Mutations in a minibinder designed against flavodoxin

Target, flavodoxin: MAKVLIAYYSRKGQNYWNGSIKNLAKGNTEVVAEMIQKAVGGDLFEIETVKEYPVDYTECTEVAKEELRAKARPELKAYPESMDEYDVIFLGYPCWWGTMPMGVYTFLEHFNFSGKKIVPFCTHEGSRMGGSVNQIKKTAPGAVVPEGLPVHGAEAAEAEDEVAAWAKKSLSAEAGEAGFIKRTLHLG

Starting minibinder: ELYITTDRFTLFTDDDLSNDDWKIVEVEVEEELADETIEEARDQIADYFGIDLEYVLRLGDGIGGVIPLEDGEVAFYFFVDLSNQ

In silico complex, binder last:
Amino acid sequence: MAKVLIAYYSRKGQNYWNGSIKNLAKGNTEVVAEMIQKAVGGDLFEIETVKEYPVDYTECTEVAKEELRAKARPELKAYPESMDEYDVIFLGYPCWWGTMPMGVYTFLEHFNFSGKKIVPFCTHEGSRMGGSVNQIKKTAPGAVVPEGLPVHGAEAAEAEDEVAAWAKKSLSAEAGEAGFIKRTLHLG
Amino acid sequence: ELYITTDRFTLFTDDDLSNDDWKIVEVEVEEELADETIEEARDQIADYFGIDLEYVLRLGDGIGGVIPLEDGEVAFYFFVDLSNQ
């Protein structure tokens, strides 16, 4: 039986939400991560940067922009003790500037994900997955990375049935992964 | 390089946030005109890159969606997906 990690970065407090700024008691990505755990089990792990982002939304956007420009790898407060026991990693993040927050890149670079499945979920207000799936593939070479699930942030609290069905489907699709490798090598 | 000025808005690529797989396009406009310019800006971006509208997405989630500027202006952004073009 595959052992599952649900790793996520989430911002609470001031977030862009349906065209305005809303003060969230719990970030949308965390809400979705908890729904995944409820549906399929697994270990939750919150990715947290040592340096906190500004409480102010506009200041946070500027810090995030500067991190992307610099290709920063912010230091994380902690890591899972080992990745070896996990076969499937659900990886959750908000879409920041069209990609993952830079701390998620830090997380991915810390471990070897070869042969593992990284199943992304991305909270957004319009950008869907952005370029994040391709960035995960580049940052965690050798992992199998399916298309993932975009979840509209303002609708996250109401998405439980969709998230549960998707999470269960993502685990059962492992039976077809051998065909993916064969098809990739012989497509012409 | 994309740079368009009309009587209602200015838009341009942010090269530092862009790469071969995507472009980030900033639109600067008077706040009161922002809602009515979104579709026109999106059309002009799609026309410039020669791509379908489905590959020009409004950034409106998390960080990078809307930034207040000075003097009653705002900035909003598009993510232009070039990964399959």
């Amino acid at each position: 039986m595959a052992k599952v990690l649900i790793a996520y970065y989430s911002r609470k407090g001031q977030n862009y939400w349906n065209g305005s700024i809303k003060n969230l008691a719990k970030g949308n990505t965390e809400v979705v991560a908890e729904m995944i755990q409820k549906a399929v089990g697994g270990d939750l792990f919150e990715i947290e940067t040592v340096k906190e982002y500004p409480v102010d939304y506009t200041e946070c956007t500027e810090v995030a922009k500067e991190e992307l420009r610099a290709k920063a790898r912010p230091e994380l407060k902690a890591y899972p003790e080992s990745m070896d026991e996990y076969d499937v990693i659900f990886l959750g993040y908000p879409c920041w500037w069209g990609t993952m927050p830079m701390g998620v890149y830090t997380f991915l670079e810390h471990f070897n994900f070869s042969g593992k499945k990284i199943v992304p979920f991305c909270t957004h207000e319009g950008s869907r997955m952005g370029g994040s799936v391709n960035q995960i593939k580049k940052t965690a070479p050798g992992a199998v990375v399916p298309e993932g699930l975009p979840v509209h942030g303002a609708e996250a609290a109401e998405a439980e049935d969709e998230v549960a069905a998707w999470a269960k489907k993502s685990l059962s699709a492992e039976a077809g992964e051998a065909g993916f490798i064969k098809r990739t090598l012989h497509l012409g | 390089e994309l740079y368009i000025t009309t009587d209602r808005f200015t838009l341009f690529t942010d090269d530092d946030l862009s790469n071969d797989d995507w472009k980030i396009v900033e639109v600067e406009v008077e706040e009161e005109l922002a809602d009515e310019t979104i579709e026109e800006a999106r059309d002009q971006i799609a026309d410039y890159f020669g791509i379908d509208l489905e590959y020009v997405l409004r950034l409106g989630d998390g960080i990078g969606g809307v930034i207040p500027l000075e003097d009653g202006e705002v900035a909003f952004y598009f993510f232009v997906d070039l990964s399959n073009q």

All structures and binding effects described here are computed predictions, not measurements.

The first variant carries L57F and V66A, and its predicted binding is impaired relative to the starting design. The binder's L57, on a strand, rests against target S127, which the bulkier phenylalanine only grazes. A66 settles against target Y16, but the binder's W22 loses target G131. Neither mutation is kept.

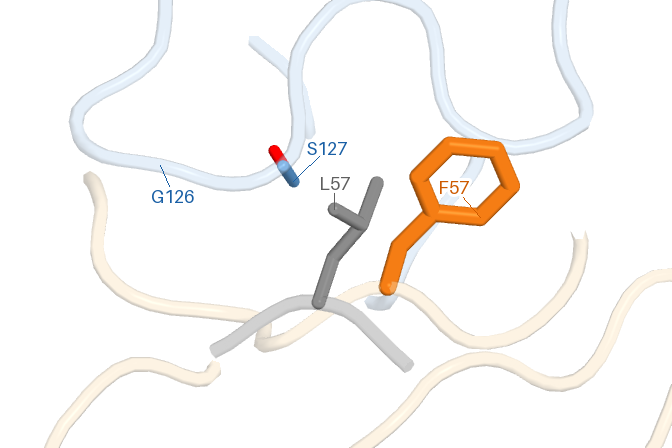
L57F beside target G126 and S127, with the old side chain gray, the new one orange and target residues blue. Only one of the repeated predictions is pictured each time, with dashes for its possible hydrogen bonds; the discussion ignores those that don't recur across predictions.

With R58Y and G64M, predicted binding comes out far weaker than for the starting design. Both original residues make only marginal contact, R58 near target S127 and G64 near target T61 and W97. The variant cannot be placed reliably on the target, so contacts offer no explanation.

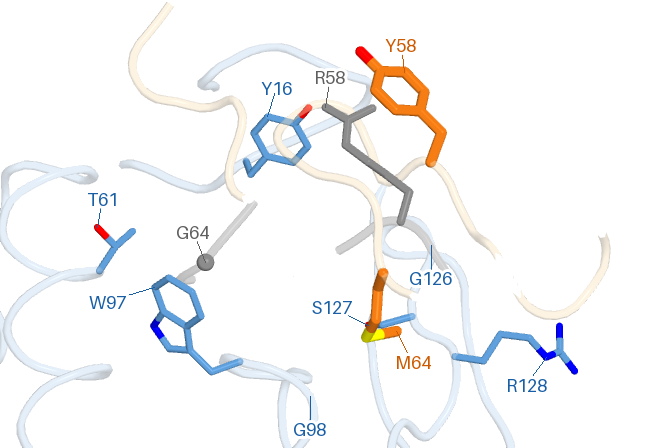
G64M and R58Y laid onto the earlier pose, near target Y16, T61, W97 and S127.

Against the target, the D61R and I67F variant is predicted to perform better than the starting design. The binder's loop residue D61 hydrogen-bonds to the backbone of target H124 but lies near the like-charged target E125. In a shifted pose, arginine removes that repulsion, lies against target Y16 and makes backbone hydrogen bonds with target Y57 and E125. On a nearby strand, F67 retains isoleucine's contact with target W97 and also reaches target T61. Either change could explain the gain, and both are carried forward.

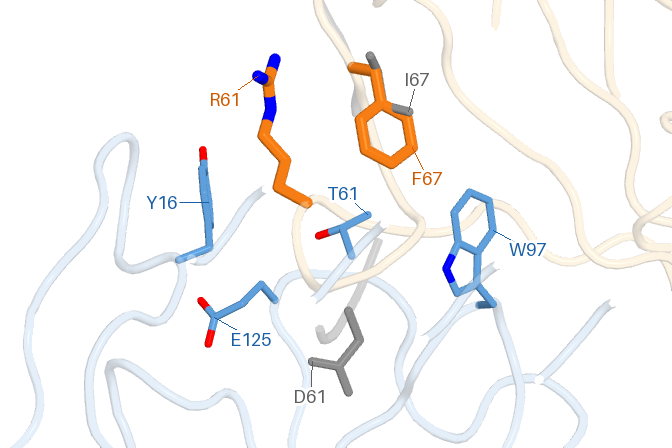
D61R and I67F among target Y16, T61, W97 and E125, with the old binder laid onto the new pose.

For I63V with F67Y, the prediction is an impaired binder relative to the best design so far. The binder's loop residue I63 nestles among target Y57, C60, T61 and W96, and the shorter valine no longer packs against the first two. Y67 trades packing on target T61 for a hydrogen bond and touches target E62. The lost nonpolar contact may outweigh the new bond.

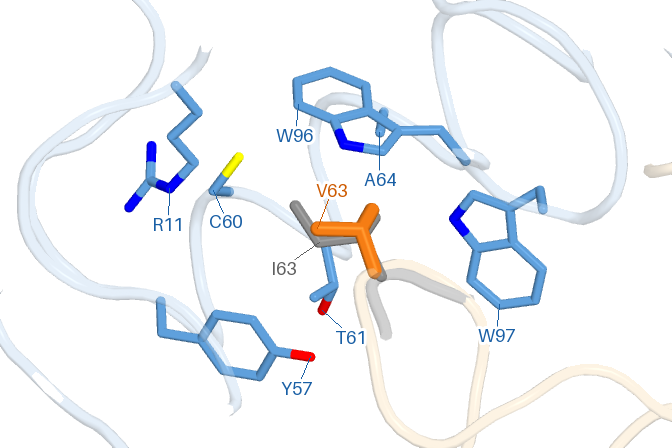
I63V among target Y57, C60, T61 and W96.

With D21E, I63V and F79Y, modelled binding is far weaker than for the best design so far. The binder's loop residue D21 hydrogen-bonds to target Q135 and forms a salt bridge with target K138, and the longer glutamate keeps neither as the pose shifts. V63 again falls short of target Y57 and C60. Y79 stays on target G98 and adds a hydrogen bond to the backbone of target G131, apparently too little to compensate.

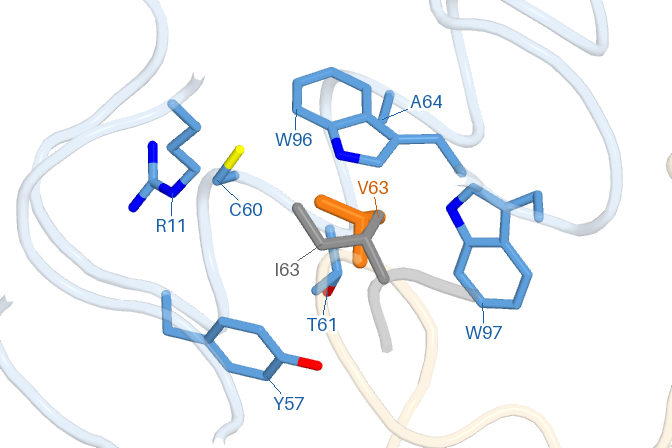
I63V in this variant, with target Y57, C60, T61, W96 and W97.

The W22M and L59G variant is expected to perform far worse than the best design so far. The binder's strand residue W22 covers target L68 and Q135, whereas methionine meets target G130 instead. Glycine at loop position 59 gives up leucine's contacts with target W97 and G98, and the binder's G60 and G62 lose backbone hydrogen bonds. Removing large hydrophobic side chains probably leaves this region poorly supported.

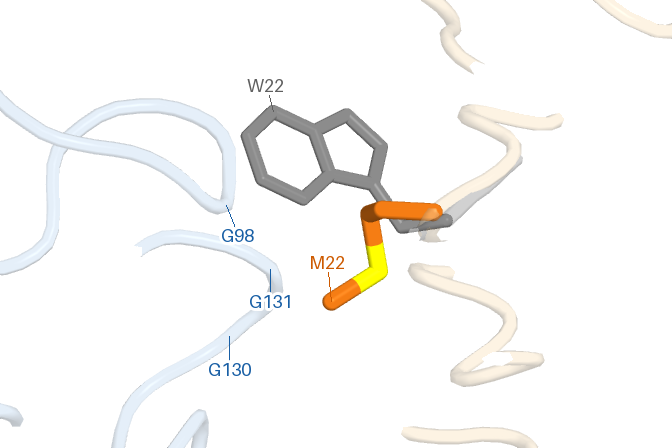
W22M near target G98, G130 and G131, with the old binder laid onto the new pose.

For D16E with D21Q, the computed verdict is a severely impaired binder. In a binder loop, E16 gains a salt bridge with target R69. Neutral Q21 keeps the hydrogen bond to target Q135 but loses the salt bridge with target K138, while the binder's W22 and L59 also lose contacts. The new ion pair does not seem to offset these losses.

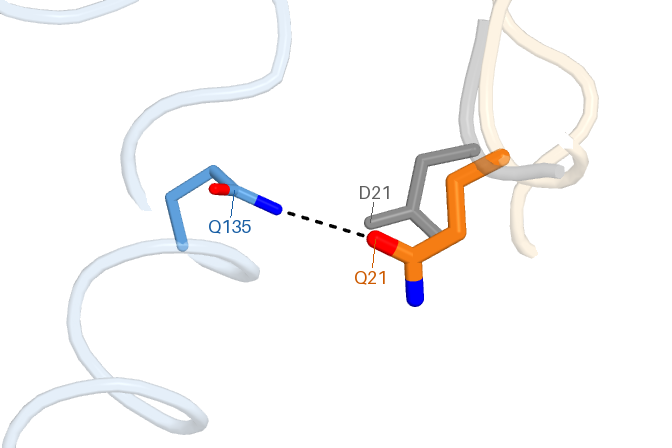
D21Q beside target Q135, with the old binder laid onto the new pose.

With T5E and I24M, predicted binding comes out stronger than for the best design so far. Both lie on binder strands. Position 5 has no stable target contact before or after, and M24 merely brushes target L68 as well as the W97 that isoleucine grazes. The binder's R61 even loses its backbone hydrogen bonds, so the contacts do not explain the gain. Both mutations are carried forward.

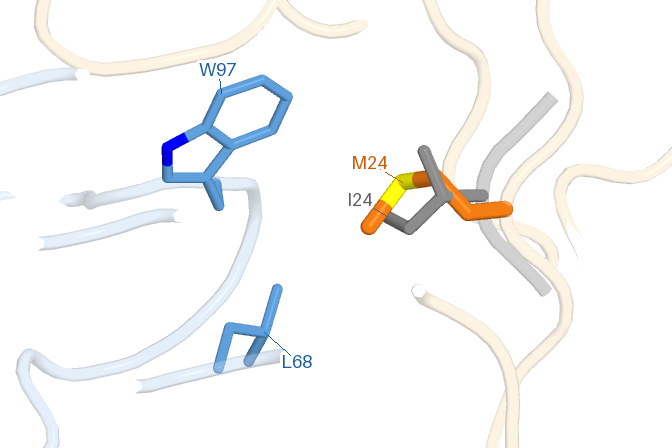
I24M near target L68 and W97.

The variant combining D16E, R61L and Y77F is predicted to perform far worse than the best design so far. E16 again pairs with target R69, L61 still lies against target Y16, and F77 still meets target W97. Losing positive charge near target E125 could matter, but the contacts reveal no clear cause.

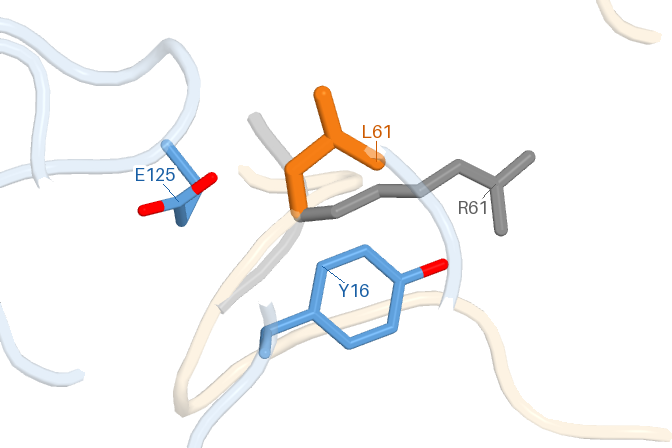
R61L with target Y16 and E125.

For L2K with D52P, the prediction is an impaired binder. Neither loop position engages the target before or after mutation, so any cause may lie within the binder itself.

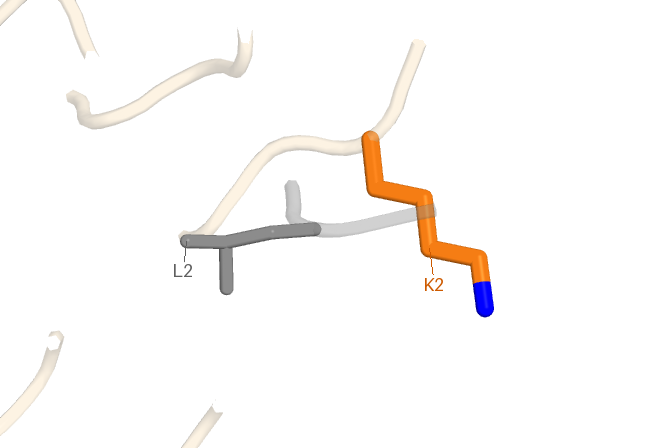
L2K, with no target residue close enough to be drawn.

With Y3F and F79L, computed binding is weaker than for the best design so far. Binder position 3 makes no lasting target contact. The strand residue F79 lies across target G98 and G131, but leucine reaches only G98, and the binder's D81 loses its hydrogen bond to target N134. A flat ring may suit this glycine-lined surface better, although contacts are also gained elsewhere.

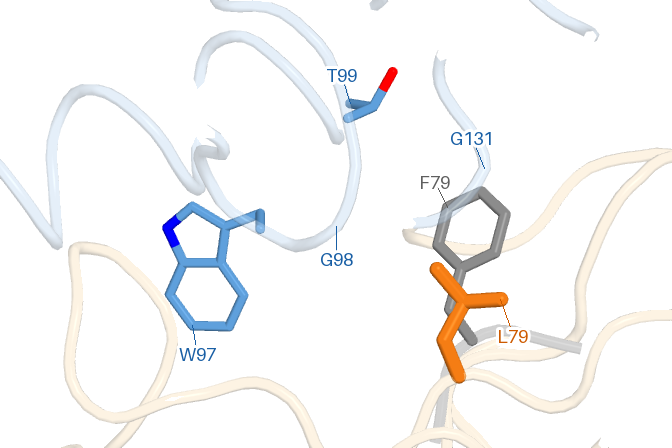
F79L near target W97, G98, T99 and G131.

The D43E, E73R and S83T variant is expected to perform better than the best design so far. Binder positions 43, in a helix, and 73, on a strand, form no stable target contacts. The binder's loop residue S83 hydrogen-bonds to target N134, whereas threonine, with its extra methyl group, packs against target N134 and K138 and hydrogen-bonds to target Q135. The binder's N19 also gains target K71. T83 is a plausible but untested source of the gain, and all three mutations are carried forward.

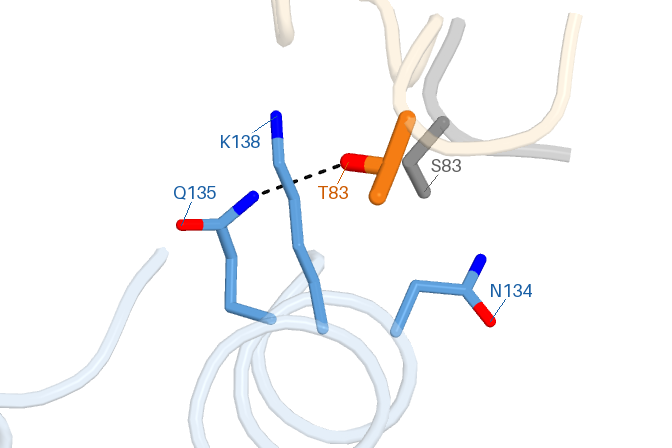
S83T with target N134, Q135 and K138.

For D20E with R58N, the modelled verdict is a roughly equivalent binder. E20 reaches from its loop to form a new salt bridge with target K71, while N58, like arginine, only skims target G126 and S127. The binder's G60 loses its hydrogen bond to target S127 and its I63 loses target C60, so gains and losses may cancel. Neither mutation is kept.

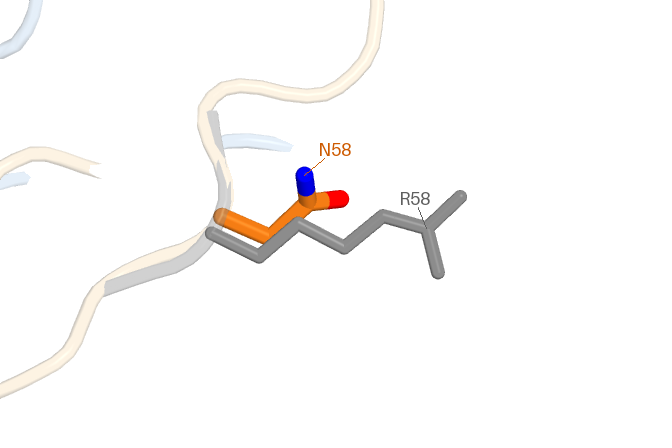
R58N, with no target residue close enough to be drawn.

With G60L and G64M, predicted binding is far weaker than for the best design so far. L60 touches target E125 but loses glycine's backbone hydrogen bond to target S127, and M64 finds no stable contact. The pose shifts, and the binder's L17 loses target W97. Both variants containing G64M fare badly, suggesting that this loop needs glycine's small size or flexibility, though the mutation is never tried alone.

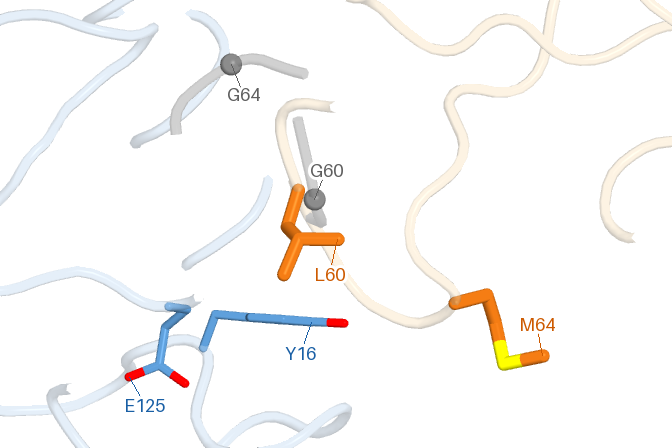
G60L and G64M near target Y16 and E125, with the old binder laid onto the new pose.

The L17F and F67N variant is predicted to perform far worse than the best design so far. In a binder loop, F17 preserves leucine's contacts with target K65, R69 and W97 and adds target L68. The small, polar N67 scarcely reaches target T61 and W97, which phenylalanine covers. That lost packing is the likelier cause, though crowding by F17 cannot be excluded.

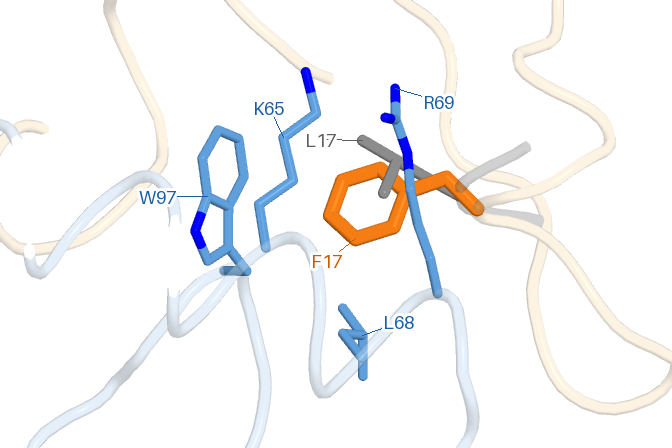
L17F among target K65, L68, R69 and W97.

The best design overall carries T5E, I24M, D43E, D61R, I67F, E73R and S83T. It is predicted to bind far better than the starting design, with a confidently modelled interface.

Final minibinder: ELYIETDRFTLFTDDDLSNDDWKMVEVEVEEELADETIEEAREQIADYFGIDLEYVLRLGRGIGGVFPLEDGRVAFYFFVDLTNQ

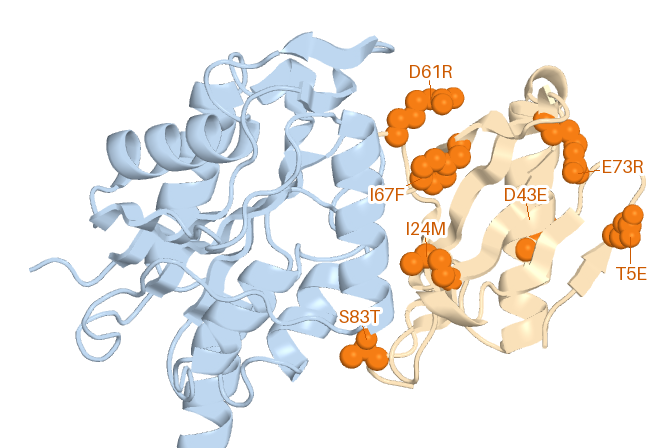
The final complex, with the target pale blue, the binder pale orange and side chains that differ from the start as orange spheres.

Because mutations come in groups, preferences at single positions remain inferences. The predictions favor a hydrophobic cluster around target W97, supplied by the binder's L17, L59, F67 and Y77. Beside it, they favor isoleucine at binder position 63 against target Y57, C60, T61 and W96, tryptophan at 22 against target L68 and Q135, and phenylalanine at 79 over target G98 and G131. In the binder's loop from 60 to 64, they favor keeping the glycines and placing arginine at 61, near target Y16 and E125. Along the target helix bearing N134, Q135 and K138, they favor a short acidic side chain at binder position 21 and threonine at 83.

The predictions disfavor shrinking the hydrophobic side chains, making position 67 more polar, adding bulk at the loop glycines, and lengthening or neutralizing D21. Variants that add a salt bridge through E16 or E20 show no predicted gain, so such ion pairs appear to be a poor trade for established contacts.